Biochemist: The target is a bacterial PE-PGRS family protein: MITVNVKPGSKKGPLVQTHDDGTLTIYVPERAVDGKANEAVTKLLAAHLGVPKSRLELVSGATARVKRFRVTP

The starting nanobody, numbered sequentially along its chain, is: EVQLVESGGGLVQPGGSLTLSCAASGFTFILSAMAWYRQAPGKKRELVAGIGTGNITNYMDSVKGRFTISRDNAKNSVYLQMNSLRAEDTAVYYCAAYDPFSDDDVAYWGQGTLVTVSS

Folding the sequences together gives this model.
């Protein structure tokens, strides 16, 4: 499980920050309202981890700022 | 034009070592995760190793401890150090890029470099 705090509509984005507790903050310029932010977050997380996007599954938080992802084999 | 050019393949004895290199051009390398895939005759292409933009790495189970992926962003290059090679590692090895501006998993493929592990 990977916990991501999403900052949508951000001028800092695209940016991935790691924290000492193992969680991430991901800044995206896309706004939260239409699912575009979720797609952008997934792309940035996959690039950060070095895995193809199809190996990432959003487990919870589709409409929330705190999202949890799983890397599938 | 996007190009991924692999080199370093060849014939090696079991237990030997090779270093594969992939030179990238025509896209924003530092924003892309990079990977090595391989395909043996008659088999599906499989992910061997990946490396993220922050140098987080991942490996298929059968190569853990033997193979090391690395990248050099100044040279737009990715490498695969292969140690303790086995006959089952014989395959064509492909460099791959996960470009964040592409909707596909793998945005770009190299043409491949052949690794043969044989006595």

Structural biologist: Every structure here is predicted, and every verdict on binding is computed from those structures rather than measured.

Biochemist: Binder Asp103 sits near like-charged target Glu39, its backbone hydrogen-bonding to target Lys53, while binder Asp105 contacts target Pro52 and Ser54. Is complex formation favoured or disfavoured by D103Y with D105M?

Structural biologist: Disfavoured, in the prediction. No reliable pose emerges, perhaps partly because methionine cannot replace the aspartate's hydrogen bonds to target Ser54.

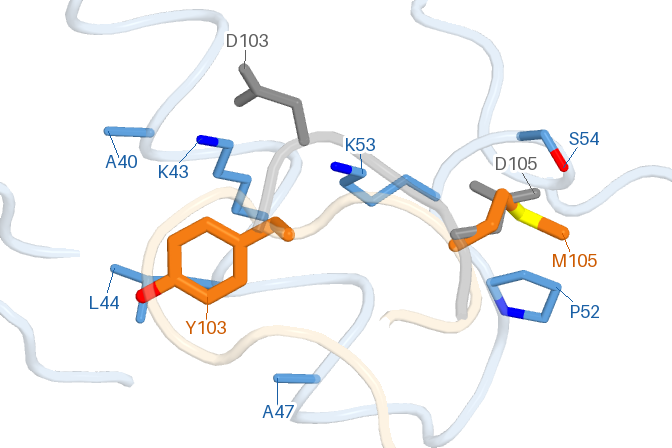
D103Y and D105M are overlaid on the earlier pose, with old side chains gray, new ones orange, and target residues, including Lys53 and Ser54, blue. In every panel, a dashed line is a polar contact in that particular model; the text counts only contacts that most of the models share.

Biochemist: Binder Ile56 rests against target His48 and Leu49, and binder Pro100 grazes target Lys43. Would I56M with P100Y bind any differently?

Structural biologist: Yes, more strongly by prediction, making this the current lead. Binder Met56 keeps target Leu49, while binder Tyr100 meets target Pro14, Ala40 and Leu44 and hydrogen-bonds to Glu30. That reach may help, though neither substitution is isolated.

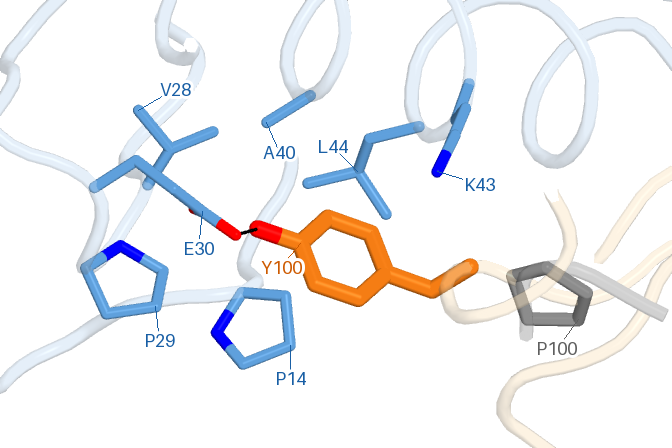
P100Y is shown with target Pro14, Glu30, Ala40 and Leu44.

Biochemist: Would A33M with Y100T improve the binder, replacing that tyrosine and an alanine lying against target Ala47?

Structural biologist: Probably not; it looks far worse. The pose is uncertain, but methionine may crowd the target helix, and threonine lacks the ring's reach.

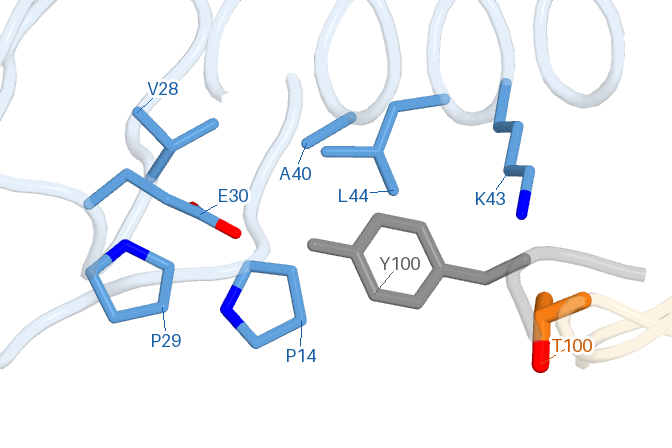
Y100T is shown with target Pro14, Glu30 and Leu44.

Biochemist: Is A33G with M56I favourable, changing the residues against target Ala47 and Leu49 respectively?

Structural biologist: Yes, it is predicted to be, and both carry forward. Binder Gly33 only brushes target Ala47, binder Ile56 meets target His48, and the backbone of binder Tyr100 gains a hydrogen bond to target Lys43. Removing the methyl group may let the loops settle better.

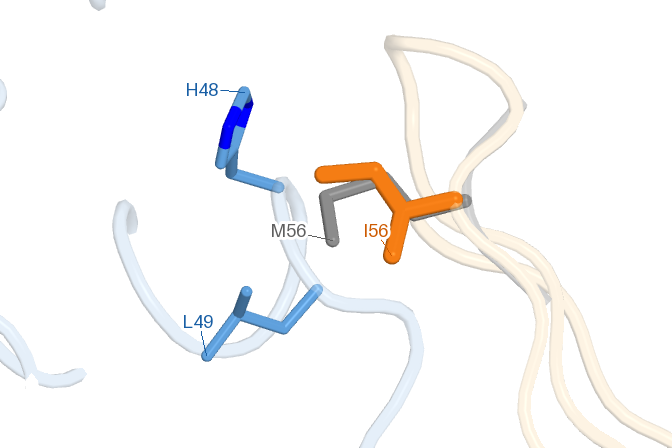
M56I is shown with target His48 and Leu49.

Biochemist: Binder Asn58 hydrogen-bonds to the backbone of target Leu49 and Gly50, and binder Asp103 now forms a salt bridge with target Lys43. If we make N58F and D103Y, do we lose affinity?

Structural biologist: Yes, predicted affinity falls. Binder Phe58 lies against target Val51 and Arg55, and binder Tyr103 against target Glu39. That packing apparently cannot repay the lost hydrogen bonds and charge pair.

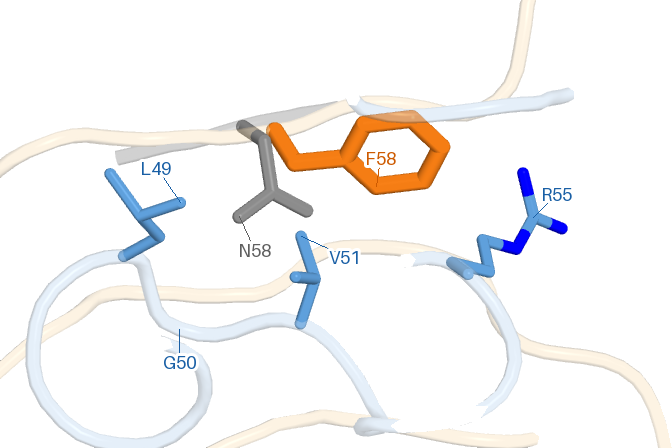
N58F is shown with target Leu49, Gly50, Val51 and Arg55.

Biochemist: Binder Gly50 skims the target's own Gly50, and binder Ser102 skims target Lys43. Does G50M with S102G favour or disfavour the complex?

Structural biologist: It strongly disfavours the modelled complex, leaving no dependable pose. Methionine may not fit where glycine does.

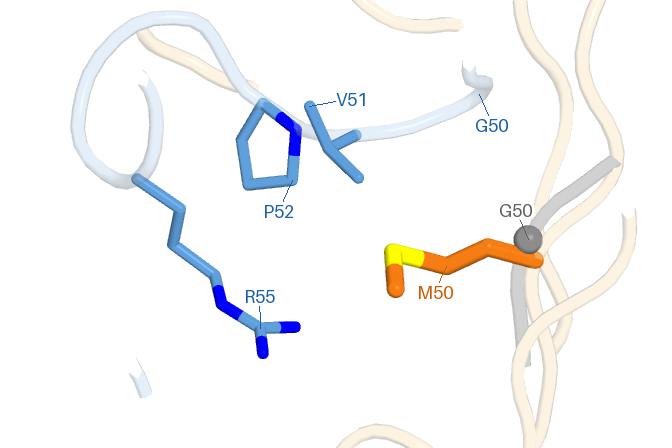
G50M is shown with target Gly50, Val51, Pro52 and Arg55.

Biochemist: Binder Met34 grazes target Gly50, while binder Tyr98 covers target Gly50, Val51 and Pro52. Would M34F with Y98V bind differently from the current lead?

Structural biologist: Yes, more weakly by prediction. Binder Val98 contacts target Ala46 and Val51, and may be too short to cover the whole patch. Binder Phe34 adds no contact and could disturb the nanobody's core.

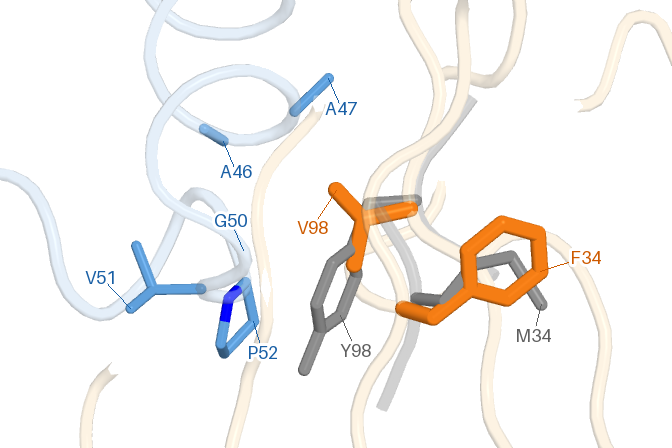
Y98V and M34F are shown with target Ala46, Gly50, Val51 and Pro52.

Biochemist: Binder Gly52 lies lightly along target Ala47 through Gly50, and binder Asp103 pairs with target Lys43. Would G52P with D103L make a better binder?

Structural biologist: Probably not; it looks much worse, with no trustworthy pose. Proline may distort CDR2, and leucine cannot form the salt bridge.

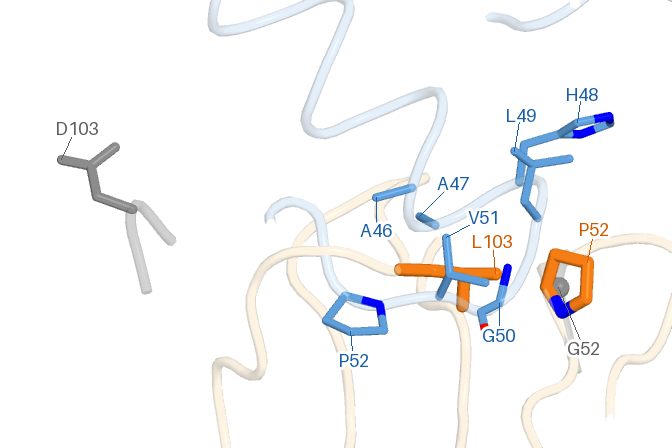
D103L and G52P are overlaid on the earlier pose, with target Ala46 through Pro52.

Biochemist: Is M34Q with N58L favourable? The methionine grazes target Gly50, and the asparagine bonds to the backbone there.

Structural biologist: No, it is computed to be unfavourable. Binder Gln34 remains marginal, and binder Leu58 only brushes target Val51 and Arg55. Losing the asparagine's hydrogen bonds is again a plausible cost.

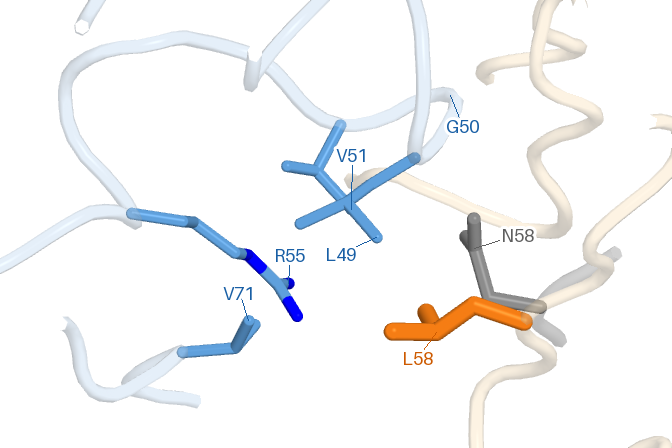
N58L is shown with target Leu49, Gly50, Val51 and Arg55.

Biochemist: Binder Asn55 has no consistent target contact, whereas binder Tyr98 covers target Gly50 through Pro52. Do we lose affinity with N55G and Y98I?

Structural biologist: No, predicted affinity is about the same, and the current lead stays. Binder Gly55 remains uninvolved, while binder Ile98 covers the tyrosine's patch plus target Ala46, suggesting that a ring is unnecessary.

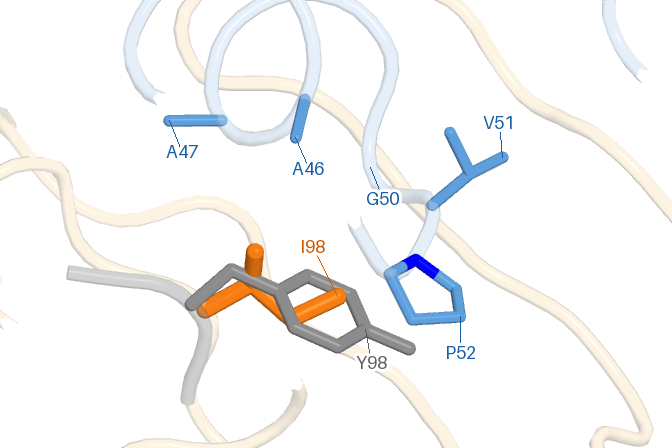
Y98I is shown with target Ala46, Gly50, Val51 and Pro52.

Biochemist: Binder Gly33 and Ile51 lightly touch target Ala47 and Gly50, respectively. Is association favoured or disfavoured by G33D with I51Y?

Structural biologist: Heavily disfavoured in the prediction, with no clear pose. Aspartate may bury a charge against the helix, and tyrosine may disrupt the packing beneath CDR2.

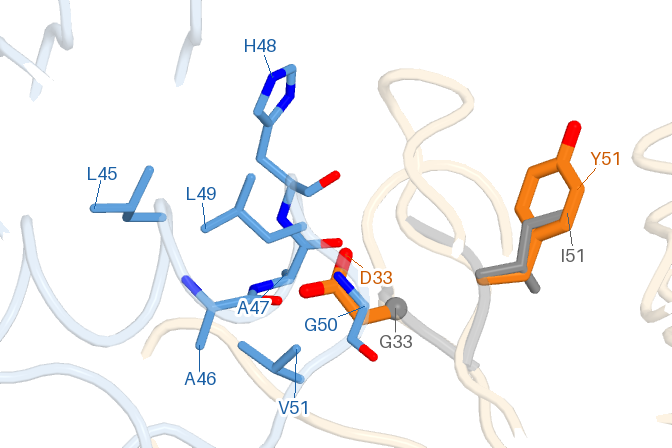
G33D and I51Y are overlaid on the earlier pose, with target Ala47 and Gly50.

Biochemist: Would I51K with G54Y alter binding? That isoleucine grazes target Gly50, and the glycine grazes target His48.

Structural biologist: Yes, weaker binding is expected. Binder Tyr54 meets target His48 and hydrogen-bonds to the backbone of Val16, while binder Lys51 stays marginal. These contacts do not explain the decline.

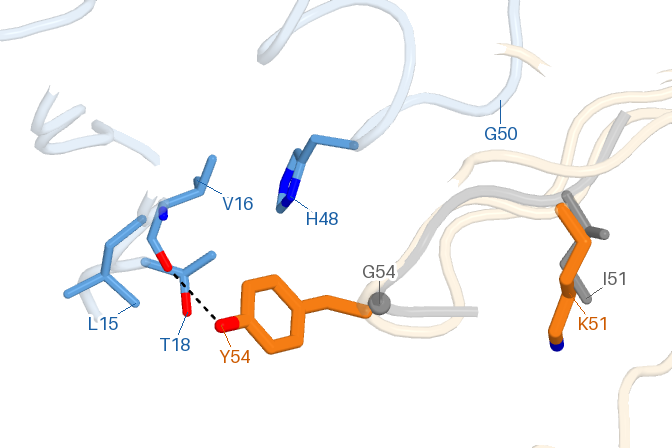
G54Y and I51K are shown with target Val16, His48 and Gly50.

Biochemist: Binder Asn58 and Tyr98 both engage the target around its Gly50. Would N58D with Y98G be an improvement?

Structural biologist: Probably not; it looks far worse, and no convincing pose appears. Glycine removes the packing side chain, and aspartate cannot donate hydrogen bonds to backbone carbonyls, so both could contribute.

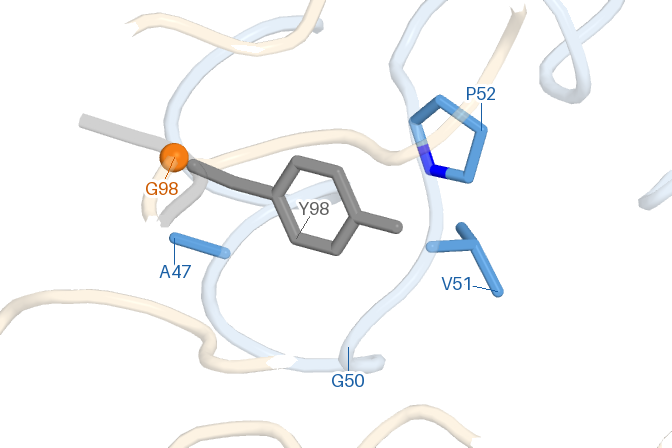
Y98G is overlaid on the earlier pose, with target Gly50, Val51 and Pro52.

Biochemist: Binder Ile51 and Ser102 make glancing contact with target Gly50 and Lys43, respectively. Is I51T with S102D favourable?

Structural biologist: No, the prediction is unfavourable. Both contacts remain glancing. Binder Thr53 and Gly54 gain backbone hydrogen bonds to target His48, but CDR2 loses packing against target Ala47 and His48, which may reflect a poorer fit.

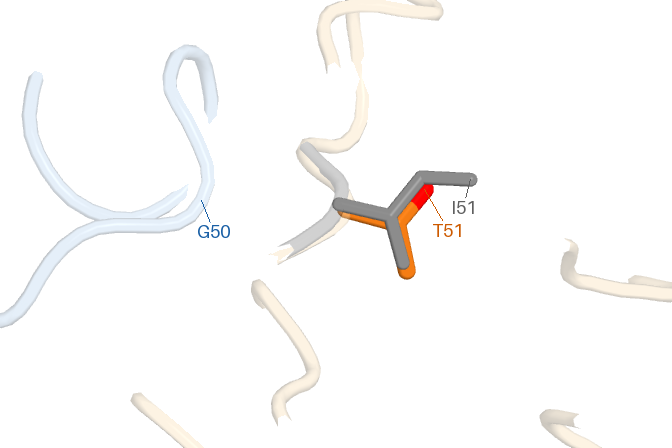
I51T is shown with target Gly50.

Biochemist: Binder Gly52 skirts target Ala47 through Gly50, and binder Ser102 brushes target Lys43. Would G52I with S102Y cost affinity?

Structural biologist: Yes, predicted affinity falls sharply, and the pose is unresolved. As in the proline trial, binder position 52 may lack room for a side chain.

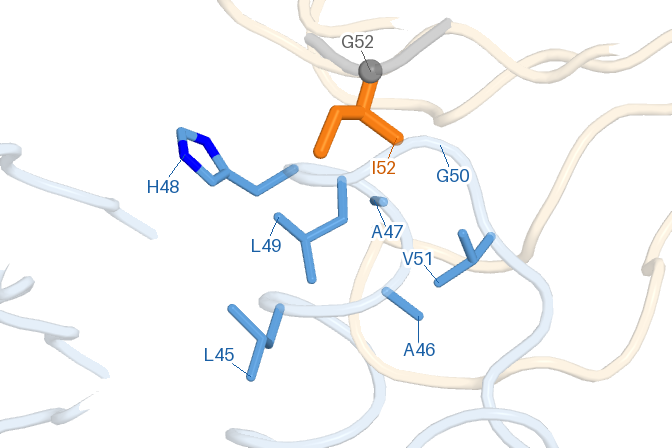
G52I is overlaid on the earlier pose, with target Ala47 through Gly50.

Biochemist: Binder Tyr98 covers target Gly50 through Pro52, and binder Tyr100 contacts target Pro14, Glu30, Ala40, Lys43 and Leu44. Is complex formation favoured or disfavoured by Y98I with Y100P?

Structural biologist: Favoured, as modelled, and this becomes the current lead. Binder Ile98 adds target Ala46, binder Pro100 rests on target Leu44 and Ala47, and binder Phe101 takes over target Pro14. Since Y98I is neutral alongside N55G, the gain may depend on how these CDR3 residues fit together.

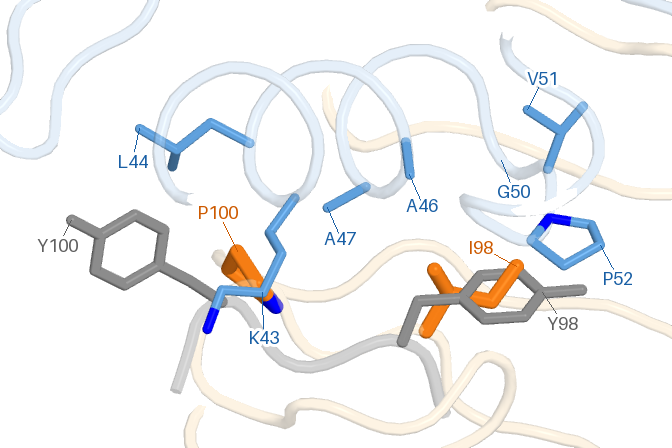
Y100P and Y98I are shown with target Leu44, Ala46, Ala47 and Pro52.

Biochemist: Binder Gly50 grazes target Gly50, and binder Asn58 bonds to the backbone there. Would G50S with N58D bind any differently?

Structural biologist: Yes, far more weakly by prediction. Binder Ser50 presses against target Gly50 and hydrogen-bonds to its backbone, but binder Asp58 has no stable contact. Losing the amide donor is a likely cause, though serine may also crowd the site.

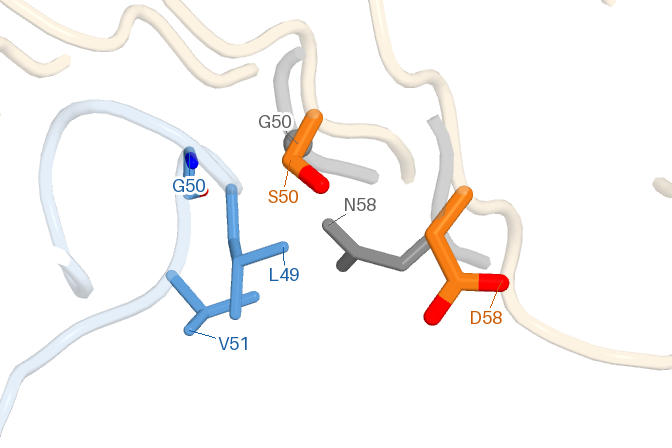
G50S and N58D are shown with target Leu49, Gly50 and Val51.

Biochemist: Which design ranks best overall?

Structural biologist: The one from the Y98I and Y100P trial: EVQLVESGGGLVQPGGSLTLSCAASGFTFILSGMAWYRQAPGKKRELVAGIGTGNITNYMDSVKGRFTISRDNAKNSVYLQMNSLRAEDTAVYYCAAIDPFSDDDVAYWGQGTLVTVSS

It ranks far above the start and has a confidently predicted interface. Binder positions 56 and 100 are back to their starting residues, so the net substitutions are A33G and Y98I.

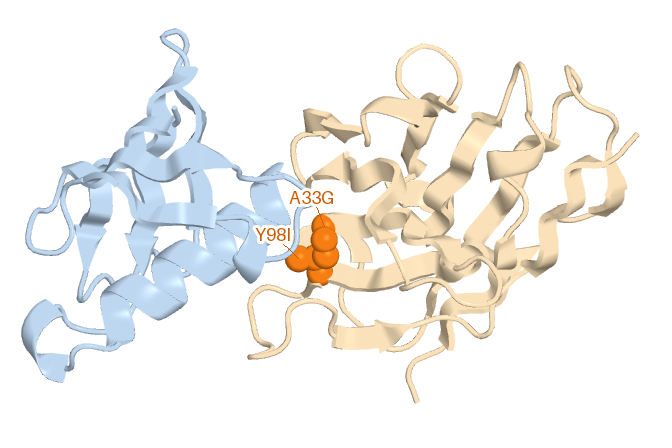
The final complex shows the target in pale blue and the binder in pale orange, with side chains that differ from the start as orange spheres.

Biochemist: What does this target want from a binder?

Structural biologist: The predictions favour a close fit around the target's helix end and loop, from Ala46 to Pro52. Binder position 98 suits a sizeable hydrophobic side chain such as isoleucine, while binder Asn58 and the backbone of Thr53 hydrogen-bond to the target's backbone. Binder Ile56, Pro100 and Phe101 add nonpolar packing, and binder Leu47 meets target Arg55. Aspartates suit binder positions 103 and 105, pairing with target Lys43 and hydrogen-bonding to target Ser54, respectively.

They also favour glycine at binder positions 33, 50 and 52, and isoleucine at 51. They argue against bulk at those glycines, small residues at 98, and replacing Asn58 or either aspartate. Because the substitutions come in pairs, each single-position preference remains an inference.